Engineer: A strand methionine, flanked by acidic residues and loops, marks the site on our target, ketosteroid isomerase. The target sequence is: MIQMHQDLLAKAYAAFNTRNIDAALAVMHPDIEWANLMQGGHVHGHEAVRDYWTHQWSIINPHVEPKKFQLDETGQIAVDVHLVVRDLDGNVMEDRMVQHIYIIKDDLIQRMDIKES

The starting design, a helical minibinder of 70 residues, is: SEQLRREVESLYEQVIAALKELLARTGDPKYSKMMEPVAYFLGQSKNEDSMERAKRYFQNFLAKLQKELQ

Predicted starting complex, target first:
């Protein structure tokens, strides 16, 4: 169970890092609630995620490297992520660890929350 | 700290001013496009650690922009 969900999440991270929106949405539930790093709160649904990431990538160049996956006590999956954000000229803006918290529904990502460390 | 917040906000304003000057001199739209990520990073500076990161980034970016203005 955790291994199958790890593979699902690894696909999402790889798709994000390669800017492959369609591949990322393919592993997301239609009711996806994705944390809005830029403004707070969440974006809802596939089209909102597409719009959010398209805009984000037009102004910054993030890279998200998953380092550790663990099932928490509530049944959610916590991922330790190395976040590097560069501006469009390649200068580092952020280089830190964060935690992403996932809810999986029907073998698809239904929710992602960001937990600052 | 309140002093650190004021420093970060001051550096932000200087970066924006430098970008506006470069835009006016060159007409290059890249300087307009750089303003949004600068504003994004200011908005992420909510605690002391993030404010120190923003300060360091704005200081370095301002130095690059000032060199371009020479």
């Amino acid at each position: 169970m955790i291994q199958m969900h790890q593979d699902l999440l690894a696909k999402a991270y790889a798709a994000f890092n390669t800017r492959n929106i369609d591949a990322a949405l393919a592993v997301m539930h239609p009711d996806i609630e994705w944390a809005n790093l830029m403004q707070g709160g969440h974006v809802h649904g596939h089209e909102a995620v597409r719009d959010y990431w398209t805009h984000q990538w037009s102004i910054i160049n993030p890279h998200v490297e998953p380092k550790k996956f663990q099932l928490d006590e509530t049944g959610q999956i916590a991922v330790d992520v190395h976040l590097v954000v560069r501006d469009l000229d390649g200068n580092v803006m952020e280089d830190r660890m964060v935690q992403h918290i996932y809810i999986i529904k029907d073998d698809l990502i239904q929710r992602m929350d960001i937990k600052e460390s | 700290s309140e002093q650190l917040r004021r420093e970060v906000e001051s550096l932000y304003e200087q970066v924006i001013a430098a970008l506006k000057e470069l835009l006016a001199r060159t007409g290059d739209p890249k300087y307009s496009k750089m303003m949004e990520p600068v504003a994004y990073f200011l908005g992420q500076s909510k605690n002391e650690d993030s404010m120190e990161r923003a300060k360091r980034y704005f200081q370095n970016f301002l130095a690059k922009l000032q060199k371009e203005l020479q």

Analyst: Every structure and binding effect we discuss is computed rather than measured. Each variant is compared with the reference, meaning the best design so far.

Engineer: With leucine in place of the binder's Lys64, which way does binding move?

Analyst: Downward: predicted binding deteriorates. Lys64, on helix 3, hydrogen-bonds to the target's loop residue Asn91. Leucine may be too greasy for that polar spot, but the variant cannot be placed reliably, so its contacts are unknown.

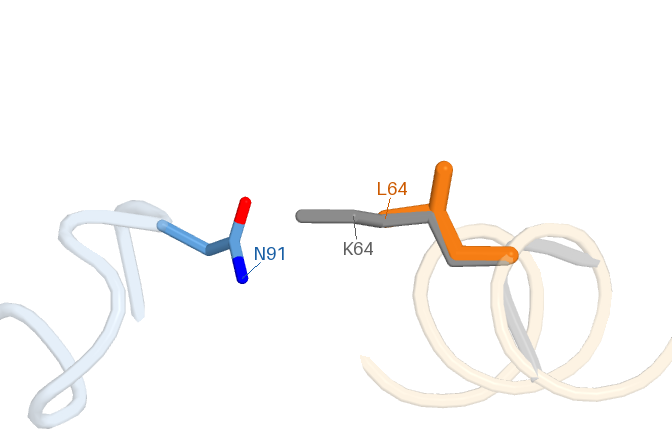
Leucine (orange) in place of Lys64 (gray), with the variant laid onto the earlier pose beside target Asn91 (blue). These views use one predicted model apiece and draw its polar contacts as dashes; the text counts only contacts that most of the models share.

Engineer: Does glutamate in place of Gln44 reduce the binder's hold?

Analyst: Yes, the predicted hold is reduced. Gln44, on helix 2, hydrogen-bonds to the backbone of target Leu37. No dependable arrangement emerges with glutamate. It cannot donate a hydrogen bond, and its charge may be unwelcome near target Glu94.

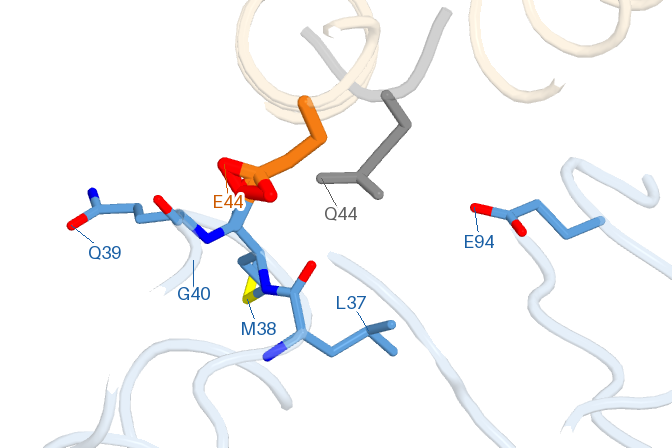
Glutamate in place of Gln44, with target Leu37, Met38 and Glu94.

Engineer: Is valine in place of the binder's Tyr57 expected to enhance or reduce affinity?

Analyst: It is expected to reduce it. Tyr57 reaches from helix 3 to hydrogen-bond with target Asp87 and rest against Met93, that strand methionine. Valine is short and branches next to the backbone, which tends to suit helices poorly. That is only a possible cause, since this variant's placement is uncertain.

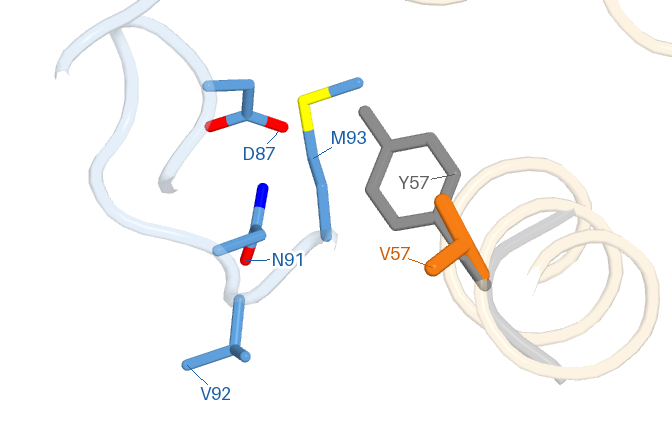
Valine in place of Tyr57, laid onto the earlier pose, with target Asp87, Asn91, Val92 and Met93.

Engineer: How does asparagine in place of the binder's Lys64 look?

Analyst: Unremarkable, with predicted binding about the same. The bond to target Asn91 disappears with no lasting contact to replace it, and binder Gln44 loses its bond to target Leu37. The Asn91 bond therefore seems dispensable, and its loss alone is unlikely to explain the leucine result.

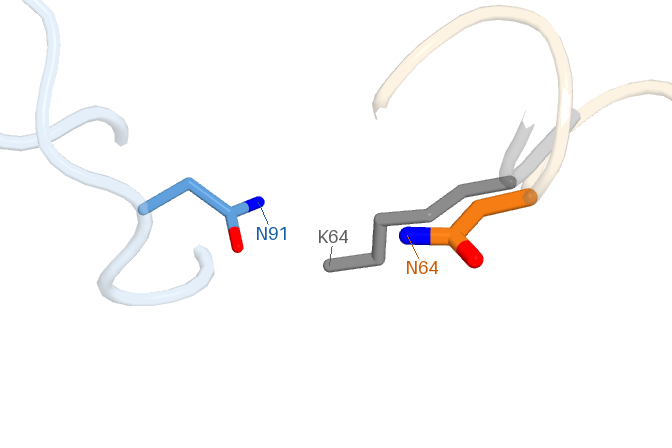
Asparagine in place of Lys64, with target Asn91.

Engineer: Which direction does binding take with alanine in place of the binder's Tyr57?

Analyst: No real change is predicted. Alanine still meets target Met93 but cannot bond to Asp87, and the binder shifts. Its Tyr40 trades packing against target Ile60 for Glu94, its Phe41 leaves Glu94 for target Ile60 and Val85, and its Gln44 loses the backbone bond. This resettling may offset the missing ring. The starting design remains the reference.

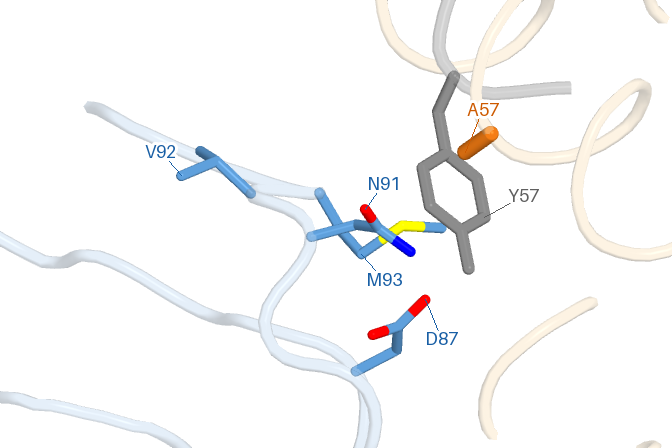
Alanine in place of Tyr57, with target Asp87, Asn91, Val92 and Met93.

Engineer: Does alanine in place of Pro37 loosen the binder's hold?

Analyst: No, the predicted hold becomes far firmer. Both residues lie against target Ile59, but proline lacks the backbone hydrogen a helix needs, so alanine plausibly lets helix 2 settle more regularly. Binder Lys33 now reaches target Leu88, and binder Tyr57 gains contact with target Val92. This variant becomes the reference.

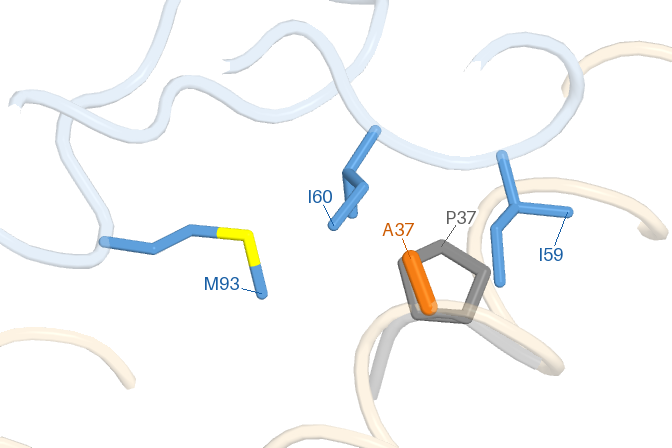
Alanine in place of Pro37, with target Ile59, Ile60 and Met93.

Engineer: Should isoleucine in place of the binder's Tyr57 enhance affinity or reduce it?

Analyst: It is expected to reduce it greatly. In the reference, tyrosine bonds to target Asp87 and lies along Asp87, Asn91, Val92 and Met93. Isoleucine yields no trustworthy complex to inspect. It branches like valine, so it may combine loss of the ring with an awkward fit on the helix.

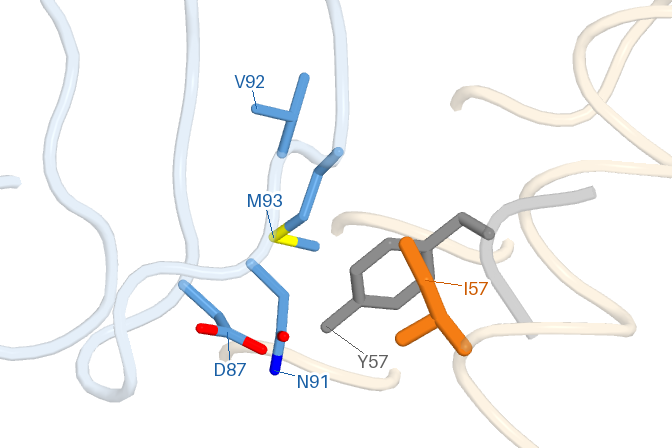
Isoleucine in place of Tyr57, with target Asp87, Asn91, Val92 and Met93.

Engineer: How does lysine in place of the binder's Phe61 look for binding?

Analyst: Promising: predicted binding improves. Phenylalanine, on helix 3, only grazes target Asp87 and Asn91. Lysine forms salt bridges with target Asp87 and Asp89, so a flexible positive side chain appears to suit this acidic loop better than a nonpolar ring. Lys61 joins Ala37 in the reference.

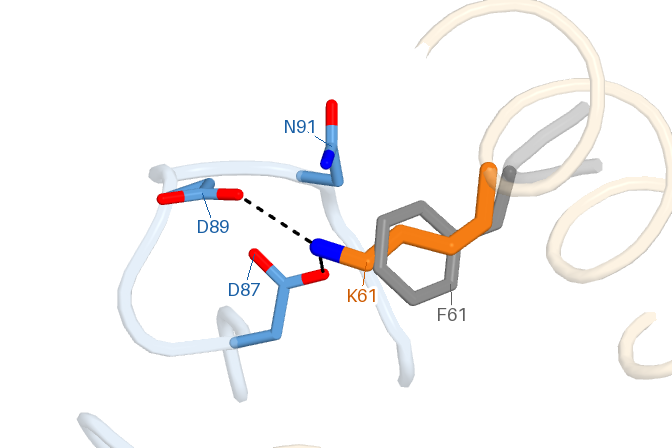
Lysine in place of Phe61, with target Asp87, Asp89 and Asn91.

Engineer: For asparagine in place of the binder's Tyr57, what is the direction of any change?

Analyst: Downward: computed binding deteriorates. Asparagine keeps contact with target Met93 but gives up Asp87, Asn91 and Val92. Binder Phe41 moves from target Glu94 to Ile60 and Val85, and binder Tyr40 gains a bond to Glu94. Meanwhile binder Arg53 loses its salt bridge to Glu94, and binder Lys33 leaves target Leu88. Shortness alone seems an incomplete explanation, since alanine is tolerated in the starting design. Asparagine's polarity and weaker helix preference may add to the cost.

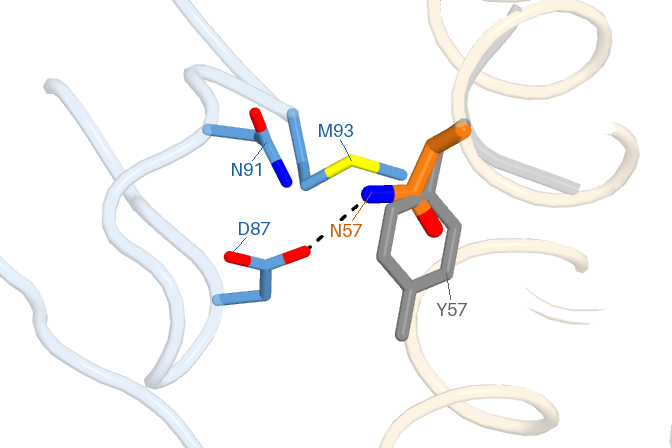
Asparagine in place of Tyr57, with the old binder laid onto the new pose beside target Asp87, Asn91 and Met93.

Engineer: Does glycine in place of Lys33 weaken the binder's hold?

Analyst: No, the modelled hold is essentially unaffected. This helix 2 position loses target Leu88 and merely brushes Ile59. Binder Glu36 gains packing with target His55, and binder Tyr40 both touches and bonds to target Glu94. Binder Arg53 loses its bridge to Glu94, but like-charge pairings also vanish, between Arg53 and target Arg96 and between binder Glu68 and target Asp89. These changes may cancel, and Lys33 stays.

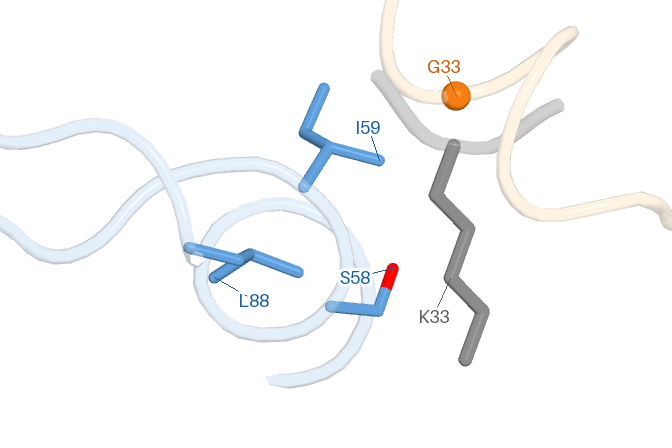
Glycine in place of Lys33, with target Ser58, Ile59 and Leu88.

Engineer: Is aspartate in place of the binder's Glu36 affinity-enhancing or affinity-reducing?

Analyst: It is expected to be neither. Glu36, on helix 2, hydrogen-bonds to His55 and leans on Ile59, both helical residues of the target. The shorter acid keeps only the Ile59 contact, suggesting the bond contributes little.

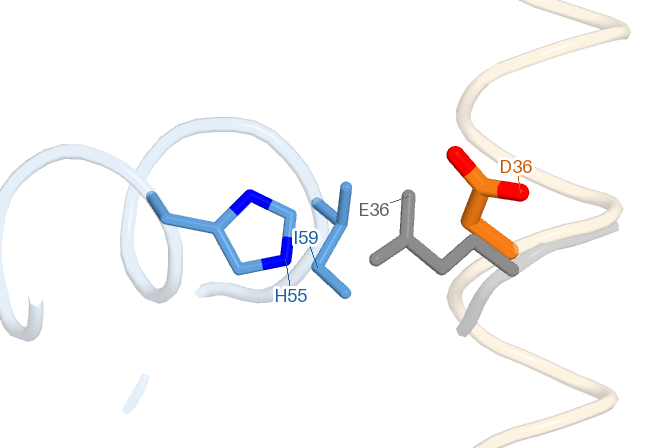
Aspartate in place of Glu36, with target His55 and Ile59.

Engineer: How does glutamate in place of the binder's Lys20 look?

Analyst: Unremarkable, with computed binding about unchanged. Neither side chain makes a consistent target contact from this spot on helix 1, which probably explains why reversing the charge matters so little.

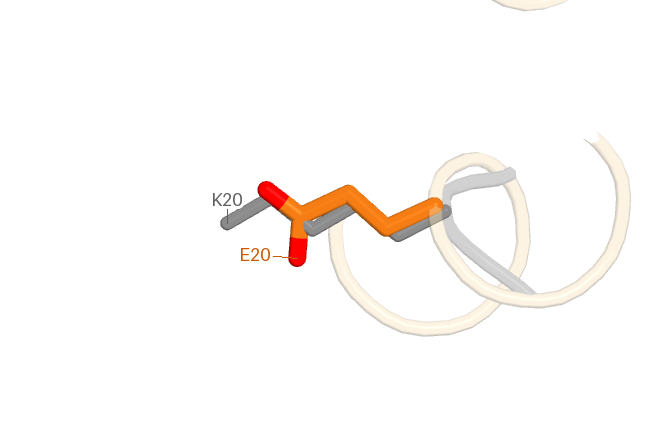
Glutamate in place of Lys20, with no target residue near enough to draw.

Engineer: Which way does binding go with lysine in place of the binder's Glu36?

Analyst: Neither way, as predicted here. Like aspartate, lysine drops the bond to target His55 and stays against Ile59. Either charge seems acceptable, and the reference keeps Glu36.

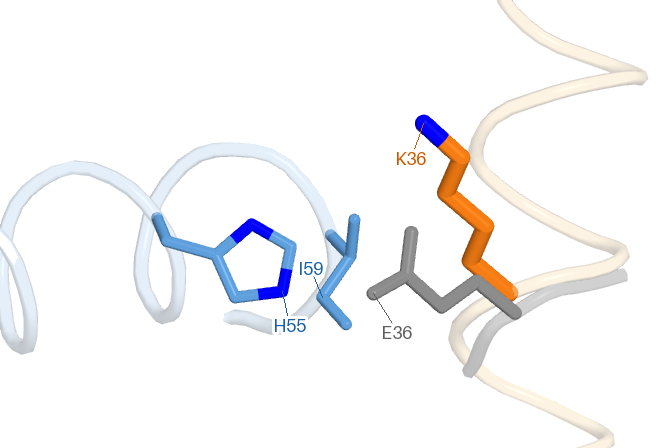
Lysine in place of Glu36, with target His55 and Ile59.

Engineer: Does histidine in place of Gln44 reduce the binder's hold?

Analyst: No, the predicted hold is about the same. Glutamine's bond to the backbone of target Leu37 gives way to packing against that residue. A polar, largely uncharged ring may be a fair exchange, but the edit is not carried forward.

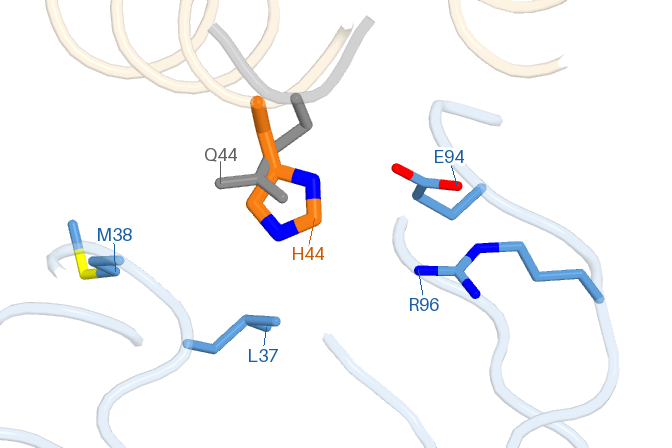
Histidine in place of Gln44, with target Leu37, Met38, Glu94 and Arg96.

Engineer: Is leucine in place of the binder's Phe41 expected to enhance or reduce affinity?

Analyst: It is expected to enhance it. Phenylalanine, on helix 2, presses against target Met93 and Glu94, whereas leucine touches only the nonpolar Met93. Binder Tyr40 and Gln44 now both lie against Glu94, with Tyr40 also hydrogen-bonding to it, so the smaller side chain may make room for polar neighbours. That apparently outweighs binder Lys33 leaving target Leu88, binder Ala37 leaving target Ile59, and binder Arg53 losing its Glu94 salt bridge. Leu41 enters the reference.

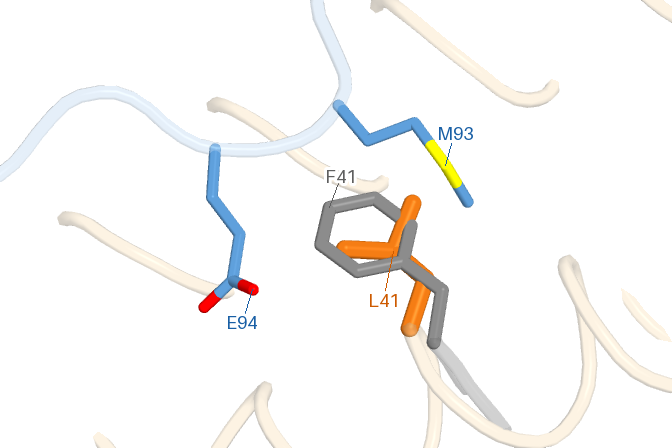
Leucine in place of Phe41, with target Met93 and Glu94.

Engineer: How does methionine in place of the binder's Gln44 look for binding?

Analyst: Poor; predicted binding deteriorates. Glutamine here bonds to the target's Leu37 backbone and Arg96 while resting against Glu94. Methionine only nestles against Leu37, and binder Arg53 comes close to the similarly charged target Arg96. Taken with histidine and glutamate, this suggests a preference for an uncharged polar side chain.

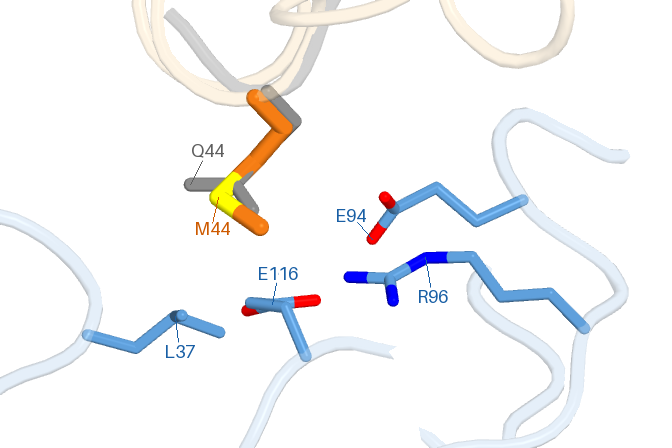
Methionine in place of Gln44, with target Leu37, Glu94, Arg96 and Glu116.

Engineer: Which design ranks best overall?

Analyst: The one with alanine in place of Pro37, leucine in place of Phe41 and lysine in place of Phe61. Its predicted binding is far better than the starting design's, and its interface is modelled with confidence. Its sequence is: SEQLRREVESLYEQVIAALKELLARTGDPKYSKMMEAVAYLLGQSKNEDSMERAKRYFQNKLAKLQKELQ

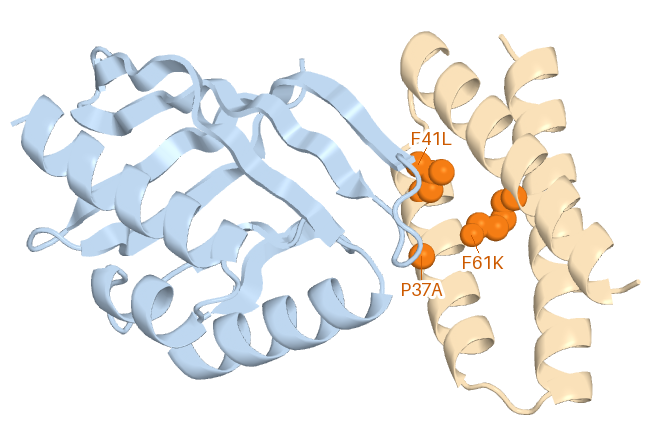
The whole final complex, with the target pale blue, the binder pale orange and the side chains that differ from the start as orange spheres.

Engineer: What does this target want from a binder?

Analyst: The predictions favor nonpolar contact around target Met93, bordered by polar partners. On binder helix 2, that means leucine over phenylalanine at 41, and alanine over proline at 37, probably for the helix's shape. Binder Tyr40 spans target Leu37, Met38, Ile60 and Glu94, though no variant tests it. Binder position 44 favors glutamine, with histidine tolerated alongside Phe41.

On helix 3, they favor tyrosine at 57, linking target Asp87 and Met93, and lysine at 61, facing target Asp87 and Asp89. Binder positions 33 and 36, beside target Ile59, appear permissive, and 64 accepts lysine or asparagine. The predictions argue against valine, isoleucine or asparagine at 57, glutamate or methionine at 44, and leucine at 64.